# Shaping an antibody against the molybdopterin synthase sulfur carrier subunit

A glutamate projects from a helix of the target and meets arginines from the antibody's heavy chain. Beside it lie a hydrophobic patch and an acidic loop. The target is the sulfur carrier subunit of molybdopterin synthase from Gammaproteobacteria, and the binder is an antibody Fv. All structures and binding effects here are computed, not measured, and may be mistaken.

Target sequence: MTVKIVFFANLREALGVDSVDLQVSGSSSVSTLISQLAKRYSSEWLELLTAENIRIAVNHEMINEDAVVVDGDEVAFFPPVTGG

Starting design: VH: EVQLVESGGGLVQPGGSLRLSCAASGFTLSDYYMHWVRQAPGKGLEWVASIRPNRGSTYYADSVKGRFTISADTSKNTAYLQMNSLRAEDTAVYYCARSDGIGDDYWGQGTLVTVSS VL: DIQMTQSPSSLSASVGDRVTITCRASQRLDVRTFLAWYQQKPGKAPKLLIYSAILLESGVPSRFSGSRSGTDFTLTISSLQPEDFATYYCQQSTPSGLLTFGQGTKVEIK

Predicted starting complex, target first:
């Protein structure tokens, strides 16, 4: 089960990548993906992806609460509107 | 190897003060969150306070706000919990724990604080 | 405030049994909130088992697993071993350093 994670604007520059594919299991959620990225890369990833007012979309729909993800989903992270 | 060692526990009268220390080794304290978590005899775990040393951010449970102060001395790689105006209900084993923000992966052995007349 | 309610408060089971412990959040968790499971043996500090609801901590036996459904989070031990008698706690945490523990579930082996 694979989810594609994409980063927009200055998040790409800060993280050094445009996108990442993650292998996930059933019951995975967006917070699960964030944790996997932080463990795979660094705590700086955790801080950047959980920054106040970070915006997150699943399949082009903005979310406010943690959401379950399934095979083939796309999760996008956008930096806060006022900058980062 | 990662280690956390708590110290400073003991017997104190109600209204008294104690300062707990959490000496860290095997990692740089300023790279992590540090938490104090307590456990009253026969009871469950209760979060007390947190610090993010590289940001200077501190957070407290409502039960201790205004009485306890968490701090860190990065030059000594040590976190502290200053406990003032102690009450009988503060009697517990106090643990410090390291967190990467996702989970508390290393804990100390705990130090006992007894608040009794 | 988010409260974490565990059930059952205690249970007794035999070696080899499948054991399930549930932790219910009082409301749906934010995307920046992480759910963890800890094991604590008498006189010892807690030990991290599961983080982010489903991810197994390094060195933890694969008989431990976590899952979620809505506001319900579950810890499962697929085949209970003698060393698994302990108290288990769920915990939610946020990057702002706020933590909340469930009240604990004591597992006794008969």
């Amino acid at each position: 089960m694979t989810v594609k994670i994409v980063f927009f604007a200055n998040l790409r520059e800060a993280l050094g990548v445009d996108s990442v594919d993650l292998q996930v299991s059933g019951s995975s959620s967006v917070s699960t993906l964030i944790s996997q990225l932080a463990k795979r890369y660094s705590s700086e990833w955790l801080e950047l992806l959980t920054a106040e007012n970070i915006r997150i979309a699943v399949n082009h729909e903005m979310i406010n609460e943690d959401a379950v993800v399934v095979d083939g989903d796309e999760v996008a992270f956008f930096p806060p509107v006022t900058g980062g | 190897e990662v280690q956390l060692v708590e110290s400073g526990g003991g017997l104190v009268q109600p209204g008294g003060s104690l300062r707990l220390s959490c000496a860290a080794s095997g990692f740089t304290l300023s790279d992590y969150y540090m938490h104090w978590v307590r456990q009253a005899p026969g009871k469950g775990l209760e979060w007390v306070a947190s610090i993010r040393p590289n940001r200077g951010s501190t957070y407290y449970a409502d039960s201790v706000k205004g009485r306890f102060t968490i701090s860190a001395d990065t030059s000594k790689n040590t976190a502290y919990l200053q406990m003032n105006s102690l009450r009988a209900e503060d009697t517990a084993v106090y643990y410090c724990a390291r967190s990467d923000g996702i989970g508390d992966d290393y804990w100390g052995q705990g130090t006992l604080v007894t608040v009794s007349s | 405030d988010i409260q974490m309610t565990q059930s059952p408060s205690s249970l007794s089971a035999s070696v080899g049994d499948r054991v399930t412990i549930t932790c219910r959040a009082s409301q749906r968790l934010d995307v920046r909130t992480f759910l963890a499971w800890y094991q604590q043996k008498p006189g010892k500090a807690p030990k991290l088992l599961i983080y982010s609801a489903i991810l197994l901590e390094s060195g933890v036996p694969s008989r431990f697993s976590g899952s979620r459904s809505g506001t319900d989070f579950t810890l499962t031990i697929s085949s209970l071993q003698p060393e698994d008698f302990a108290t288990y706690y769920c915990q939610q945490s946020t990057p702002s350093g706020l933590l909340t523990f469930g009240q604990g579930t004591k597992v006794e082996i008969k």

Numbering runs sequentially along each chain and follows no antibody scheme. Each step alters the template, meaning the best design so far.

## Step 1: Light-chain Val31→Leu

Light-chain Val31, in CDR-L1, rests against target Val30, Ile56 and Asp66. With Val31→Leu applied, predicted binding is roughly maintained, and the template stays.

Leucine keeps target Ile56 and Asp66 but loses Val30, while contacts elsewhere come and go. The extra carbon seems tolerated without improving the fit.

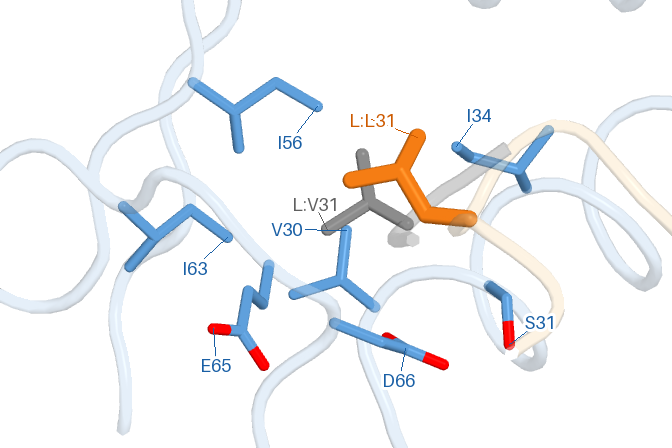
Light-chain Val31→Leu near target Val30, Ile56 and Asp66, with the old side chain gray, the new one orange and target residues blue. Throughout, dashed lines are the polar contacts of just the one model drawn; the description keeps to bonds found in a majority of the models.

## Step 2: Light-chain Arg32→Asp and Ser52→Leu

Light-chain Arg32 touches target Thr50 and hydrogen-bonds to the backbone of target Ile54, while light-chain Ser52, in CDR-L2, bonds to target Ser35. Under this variant, interaction is expected to be strongly disfavoured. Neither change is kept.

No reliable pose emerges. Aspartate cannot replace arginine as a hydrogen-bond donor, and leucine may crowd a tight spot, so either could be responsible.

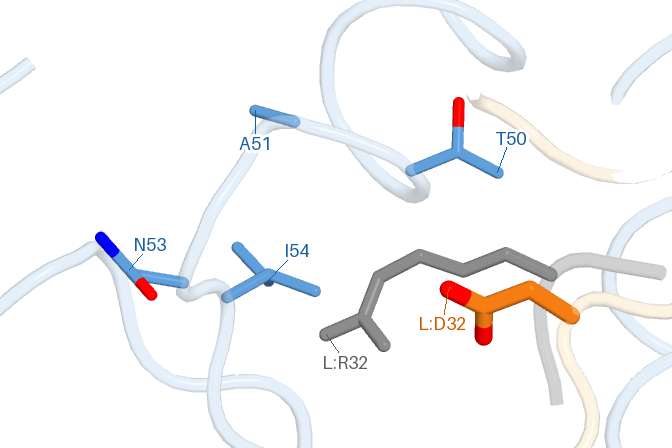
Light-chain Arg32→Asp, laid onto the earlier pose, near target Thr50 and Ile54.

## Step 3: Heavy-chain Ile102→Tyr

Heavy-chain Ile102, in CDR-H3, lies against target Ser35 and Leu46. Against the template, Ile102→Tyr is predicted to tie on binding, so isoleucine stays.

Tyrosine covers the same residues, suggesting there is room for a ring, but the salt bridge from heavy-chain Asp100 to target Lys39 disappears.

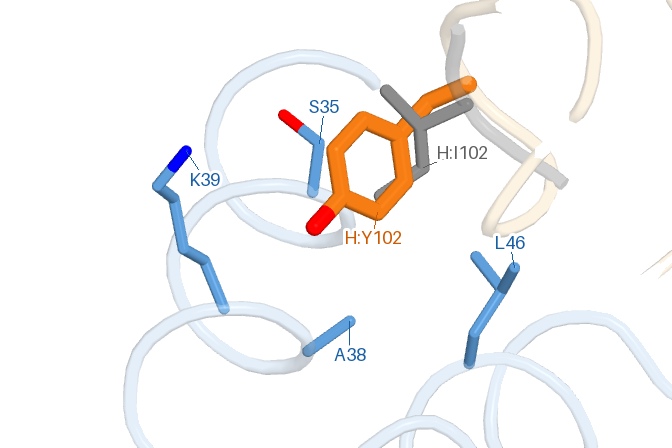
Heavy-chain Ile102→Tyr near target Ser35 and Leu46.

## Step 4: Heavy-chain Tyr33→Arg

Heavy-chain Tyr33, in CDR-H1, makes no lasting contact with the target. Owing to Tyr33→Arg, the modelled complex strengthens, and this design becomes the template.

Arginine only grazes target Glu47. Opposite charges attract without close packing, which may explain the gain.

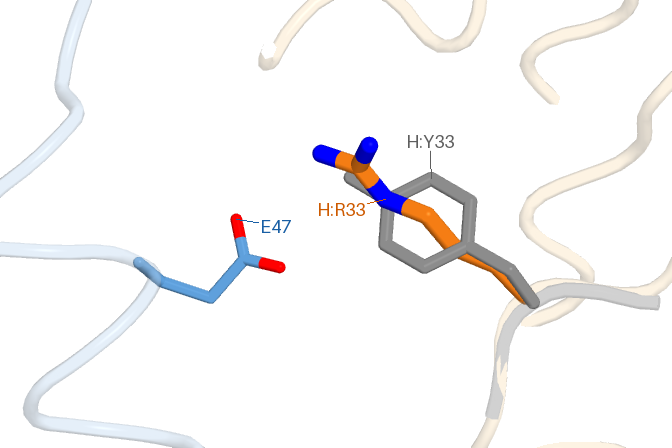
Heavy-chain Tyr33→Arg near target Glu47.

## Step 5: Light-chain Thr33→Ser and Phe34→Leu

In CDR-L1, light-chain Thr33 brushes target Ser31, and its neighbour Phe34 covers target Ser31, Ile34, Leu46 and Thr50. Relative to the template, the pair weakens the predicted association and is dropped.

Serine behaves much like threonine, but leucine only skims target Ser31, Ser35 and Leu46. Poorer coverage of the hydrophobic patch is a plausible cause, though the changes are not separated.

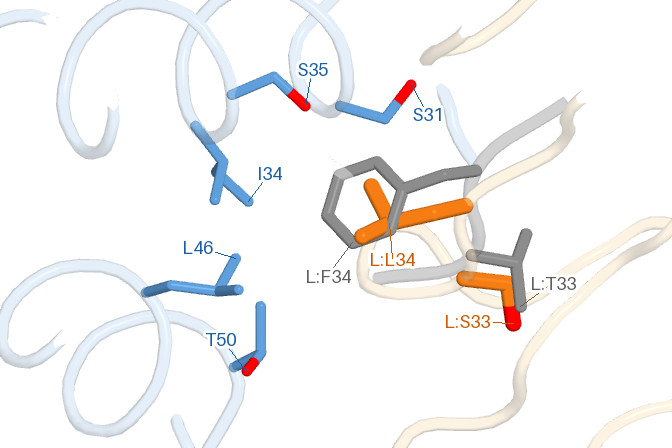
Light-chain Thr33→Ser and Phe34→Leu near target Ser31, Ile34 and Leu46.

## Step 6: Light-chain Phe34→Gly and Tyr51→Ser

Light-chain Phe34 covers that patch, and light-chain Tyr51, a framework residue, leans on target Lys39. With both replaced, the binder is expected to bind far less readily. The template stands.

The variant has no dependable pose. Removing both rings probably strips away too much packing surface.

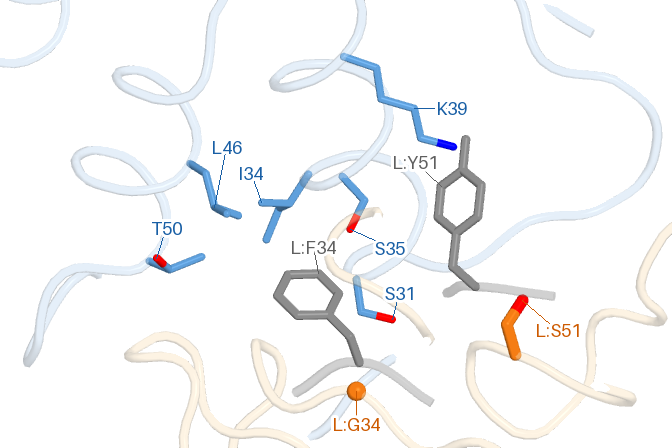
Light-chain Phe34→Gly and Tyr51→Ser near target Ile34, Lys39 and Leu46.

## Step 7: Light-chain Leu29→Val

Light-chain Leu29, in CDR-L1, hydrogen-bonds backbone to backbone with target Asp66. With Leu29→Val applied, predicted binding is reduced, so leucine stays.

The bond survives, while light-chain Ile54 slips off target Ser28. Valine's branching near the backbone might reshape the loop, but the local contacts do not explain the loss.

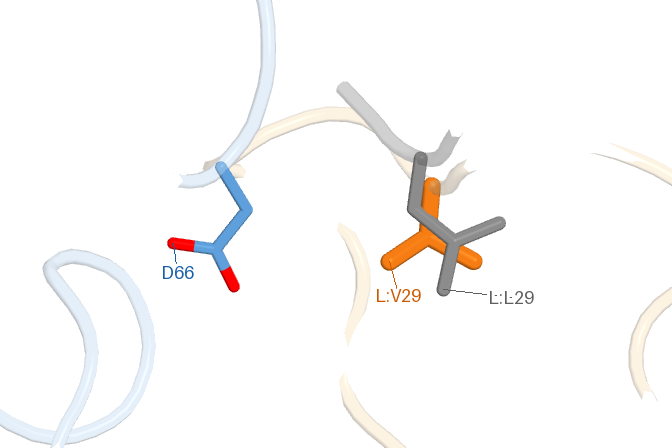
Light-chain Leu29→Val near target Asp66.

## Step 8: Light-chain Leu55→Tyr

Light-chain Leu55, in CDR-L2, sits against target Thr32. Under the Leu55→Tyr variant, the computed interaction is disfavoured, and the change is discarded.

Tyrosine keeps target Thr32 and adds packing and a hydrogen bond with target Gln36. However, light-chain Leu29 loses its bond to target Asp66, and light-chain Ile54 leaves target Ser28. A local gain can apparently cost more elsewhere.

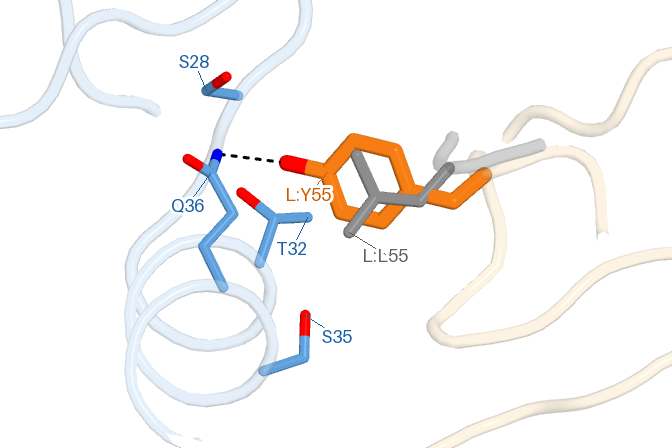
Light-chain Leu55→Tyr near target Thr32 and Gln36.

## Step 9: Light-chain Thr33→Asn and Ile54→Thr

Light-chain Thr33 grazes target Ser31, while light-chain Ile54, in CDR-L2, spans target Ser27, Ser28 and Thr32. Against the template, the pair is predicted to lose on binding and is set aside.

Asparagine remains marginal, and the new threonine scarcely reaches target Thr32. The smaller, more polar side chain may leave this loop uncovered, although its effect is not isolated.

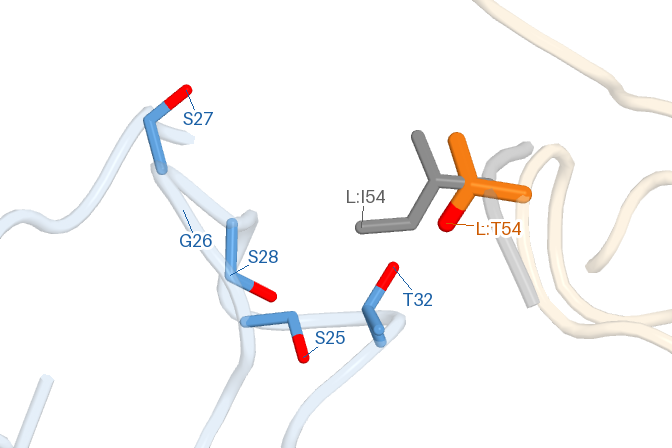
Light-chain Ile54→Thr near target Ser27, Ser28 and Thr32.

## Step 10: Light-chain Ser52→Arg

Light-chain Ser52 hydrogen-bonds to target Ser35. Owing to Ser52→Arg, the modelled complex weakens sharply, so serine stays.

No trustworthy pose is found. As with leucine in step 2, a larger side chain probably lacks room against the target helix, and here no second change clouds the result.

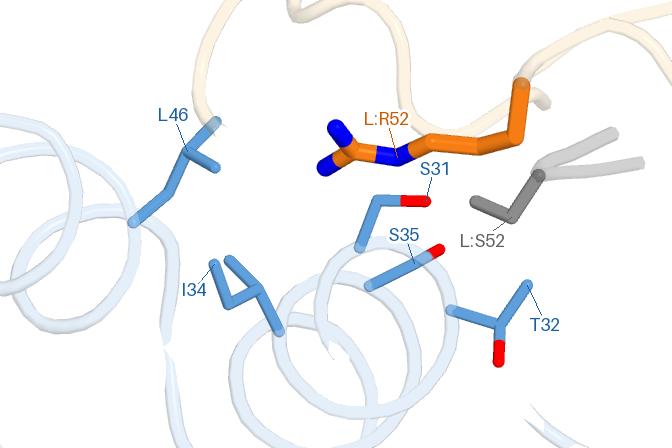
Light-chain Ser52→Arg near target Ser31, Thr32 and Ser35.

## Step 11: Light-chain Ile54→Ser and Leu55→Met

Light-chain Ile54 covers target Ser27, Ser28 and Thr32, and light-chain Leu55 also meets target Thr32. Relative to the template, these changes weaken the computed association, and neither is kept.

Methionine adds target Gln36, but serine merely brushes target Thr32, and light-chain Leu29 again loses its backbone bond. This echoes steps 8 and 9, so both changes may contribute.

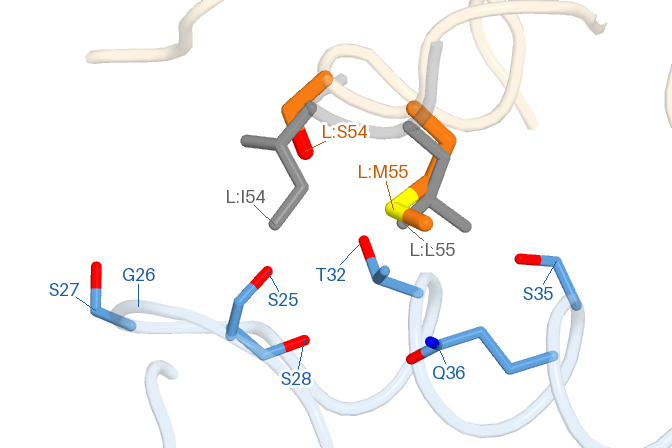
Light-chain Ile54→Ser and Leu55→Met near target Ser28, Thr32 and Gln36.

## Step 12: Light-chain Asp30→Ser and Ser52→Gly

Light-chain Asp30 lightly touches target Asn64 and Asp66, and light-chain Ser52 bonds to target Ser35. With both changed, the binder is expected to bind more readily. Both enter the template.

The new serine skims target Asn64, Glu65 and Asp66, and glycine's backbone bonds to target Thr32. Light-chain Glu57 gains a salt bridge to target Lys39, though light-chain Arg32 loses packing against target Ile54. Removing a negative charge may ease repulsion from the acidic loop, and glycine may let the helix sit closer. Their shares are unknown.

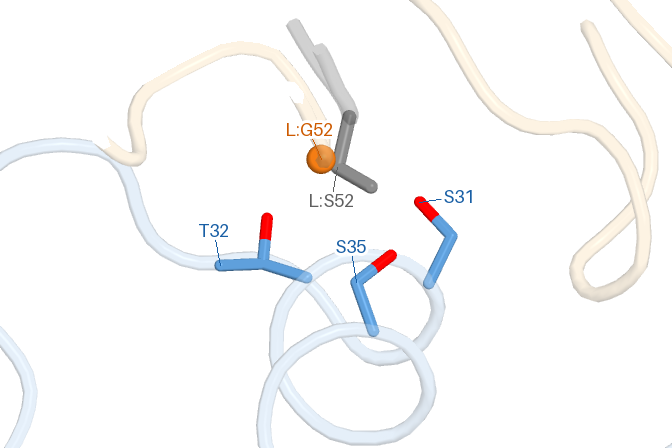
Light-chain Ser52→Gly near target Ser31, Thr32 and Ser35.

## Step 13: Heavy-chain Asp100→Ser and Ile102→Tyr

Heavy-chain Asp100 forms a salt bridge with target Lys39, and heavy-chain Ile102 contacts target Ser35, Lys39 and Leu46. With both changes applied, predicted binding is enhanced, and both are carried forward.

Tyrosine adds target Ala38, while serine gives up the bridge and grazes target Ser43 and Leu46. Light-chain Val31 gains target Asn64, and light-chain Arg28 loses its bridge to target Glu65. Tyrosine alone ties in step 3, so the gain may depend on the serine or on the newer template, where light-chain Glu57 already pairs with the lysine.

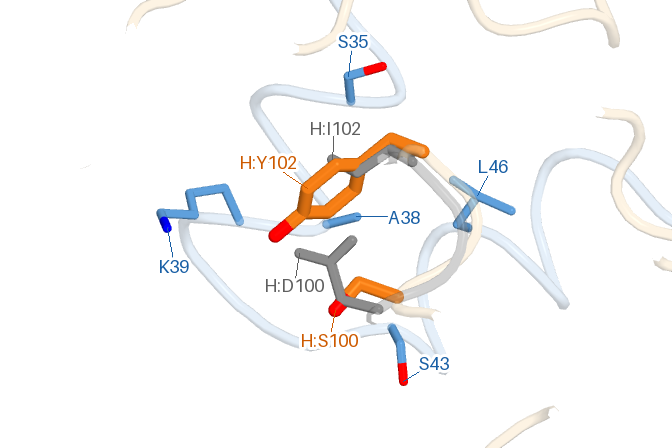
Heavy-chain Asp100→Ser and Ile102→Tyr near target Ala38, Lys39, Ser43 and Leu46.

## Step 14: Light-chain Phe34→Met

Light-chain Phe34 lies across target Ser31, Ile34, Leu46 and Thr50. Under the Phe34→Met variant, the modelled interaction is essentially unaffected, and phenylalanine stays.

Methionine holds all of these but Thr50, and light-chain Arg28 regains its bridge to target Glu65. A long, flexible hydrophobic side chain can apparently stand in for the ring.

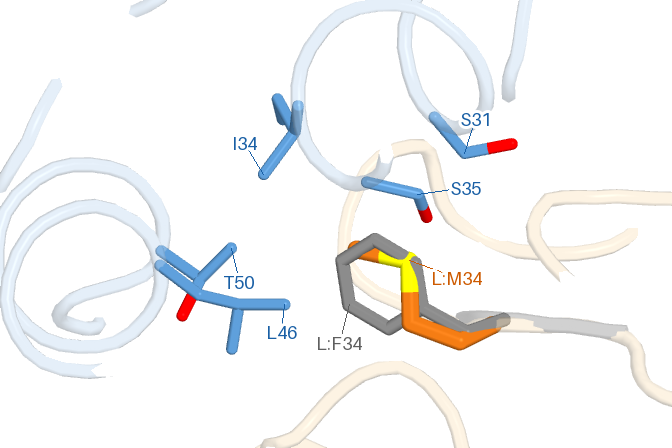
Light-chain Phe34→Met near target Ser31, Ile34, Leu46 and Thr50.

## Step 15: Heavy-chain Tyr102→Phe and light-chain Phe34→Ile

Heavy-chain Tyr102 covers target Ser35, Ala38, Lys39 and Leu46, adjoining the patch under light-chain Phe34. Against the template, the pair is predicted to lose heavily on binding and is rejected.

The new phenylalanine retains only target Ala38 and Lys39, and isoleucine just skims target Ser31, Ser35 and Leu46. Neither now presses on target Leu46, which may explain the size of the loss.

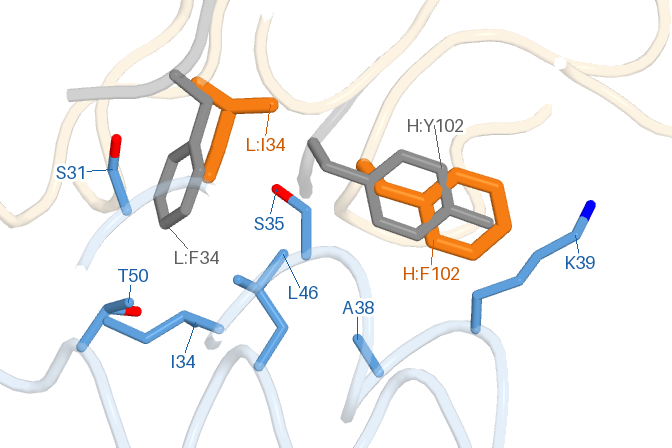
Heavy-chain Tyr102→Phe and light-chain Phe34→Ile near target Ile34, Ser35 and Leu46.

## Step 16: Heavy-chain Arg55→Pro and light-chain Tyr51→Arg

Heavy-chain Arg55, in CDR-H2, pairs with target Glu47, and light-chain Tyr51 rests on target Ser35 and Lys39. Owing to these changes, the computed complex weakens greatly. The template stands.

Proline makes no stable contact, the new arginine lies on target Leu46, and heavy-chain Arg52 also loses its bridge to target Glu47. Heavy-chain Gly101 bonds to that glutamate, while heavy-chain Tyr102 trades target Ser35 and Ala38 for Glu47 and Thr50. The binder seems to shift, perhaps because it loses a charged anchor and brings a positive charge near the target's lysine.

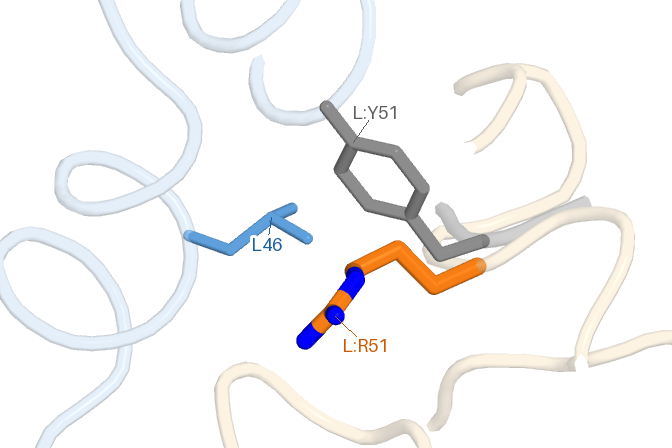
Light-chain Tyr51→Arg near target Leu46, with the old binder laid onto the new pose.

## What the target wants

The best design is the template from step 13, predicted to bind far better than the start. It carries heavy-chain Tyr33→Arg, Asp100→Ser and Ile102→Tyr, with light-chain Asp30→Ser and Ser52→Gly.

Final design: VH: EVQLVESGGGLVQPGGSLRLSCAASGFTLSDYRMHWVRQAPGKGLEWVASIRPNRGSTYYADSVKGRFTISADTSKNTAYLQMNSLRAEDTAVYYCARSSGYGDDYWGQGTLVTVSS VL: DIQMTQSPSSLSASVGDRVTITCRASQRLSVRTFLAWYQQKPGKAPKLLIYGAILLESGVPSRFSGSRSGTDFTLTISSLQPEDFATYYCQQSTPSGLLTFGQGTKVEIK

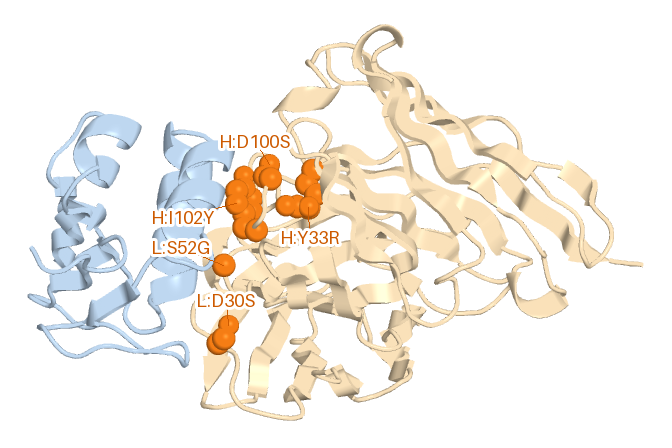
The final complex, with the target pale blue, the binder pale orange and side chains that differ from the start as orange spheres.

The predictions favour broad hydrophobic cover around target Leu46, supplied by phenylalanine or methionine at light-chain 34 and tyrosine at heavy-chain 102, the latter alongside serine at heavy-chain 100. They also favour complementary charges: arginines at heavy-chain 33, 52 and 55 near target Glu47, light-chain Glu57 opposite target Lys39, and light-chain Arg68 opposite target Asp66, with neutral serine at light-chain 30.

On the light chain, the preferred designs keep position 52 tiny and retain Leu29, Arg32, Tyr51, Ile54 and Leu55. The predictions argue against bulk at 52, valine at 29 and tyrosine at 55. Less certainly, because the evidence comes from paired changes, they also disfavour glycine or branched aliphatic residues at light-chain 34, small polar residues at light-chain 54, and giving up the salt bridges to target Glu47.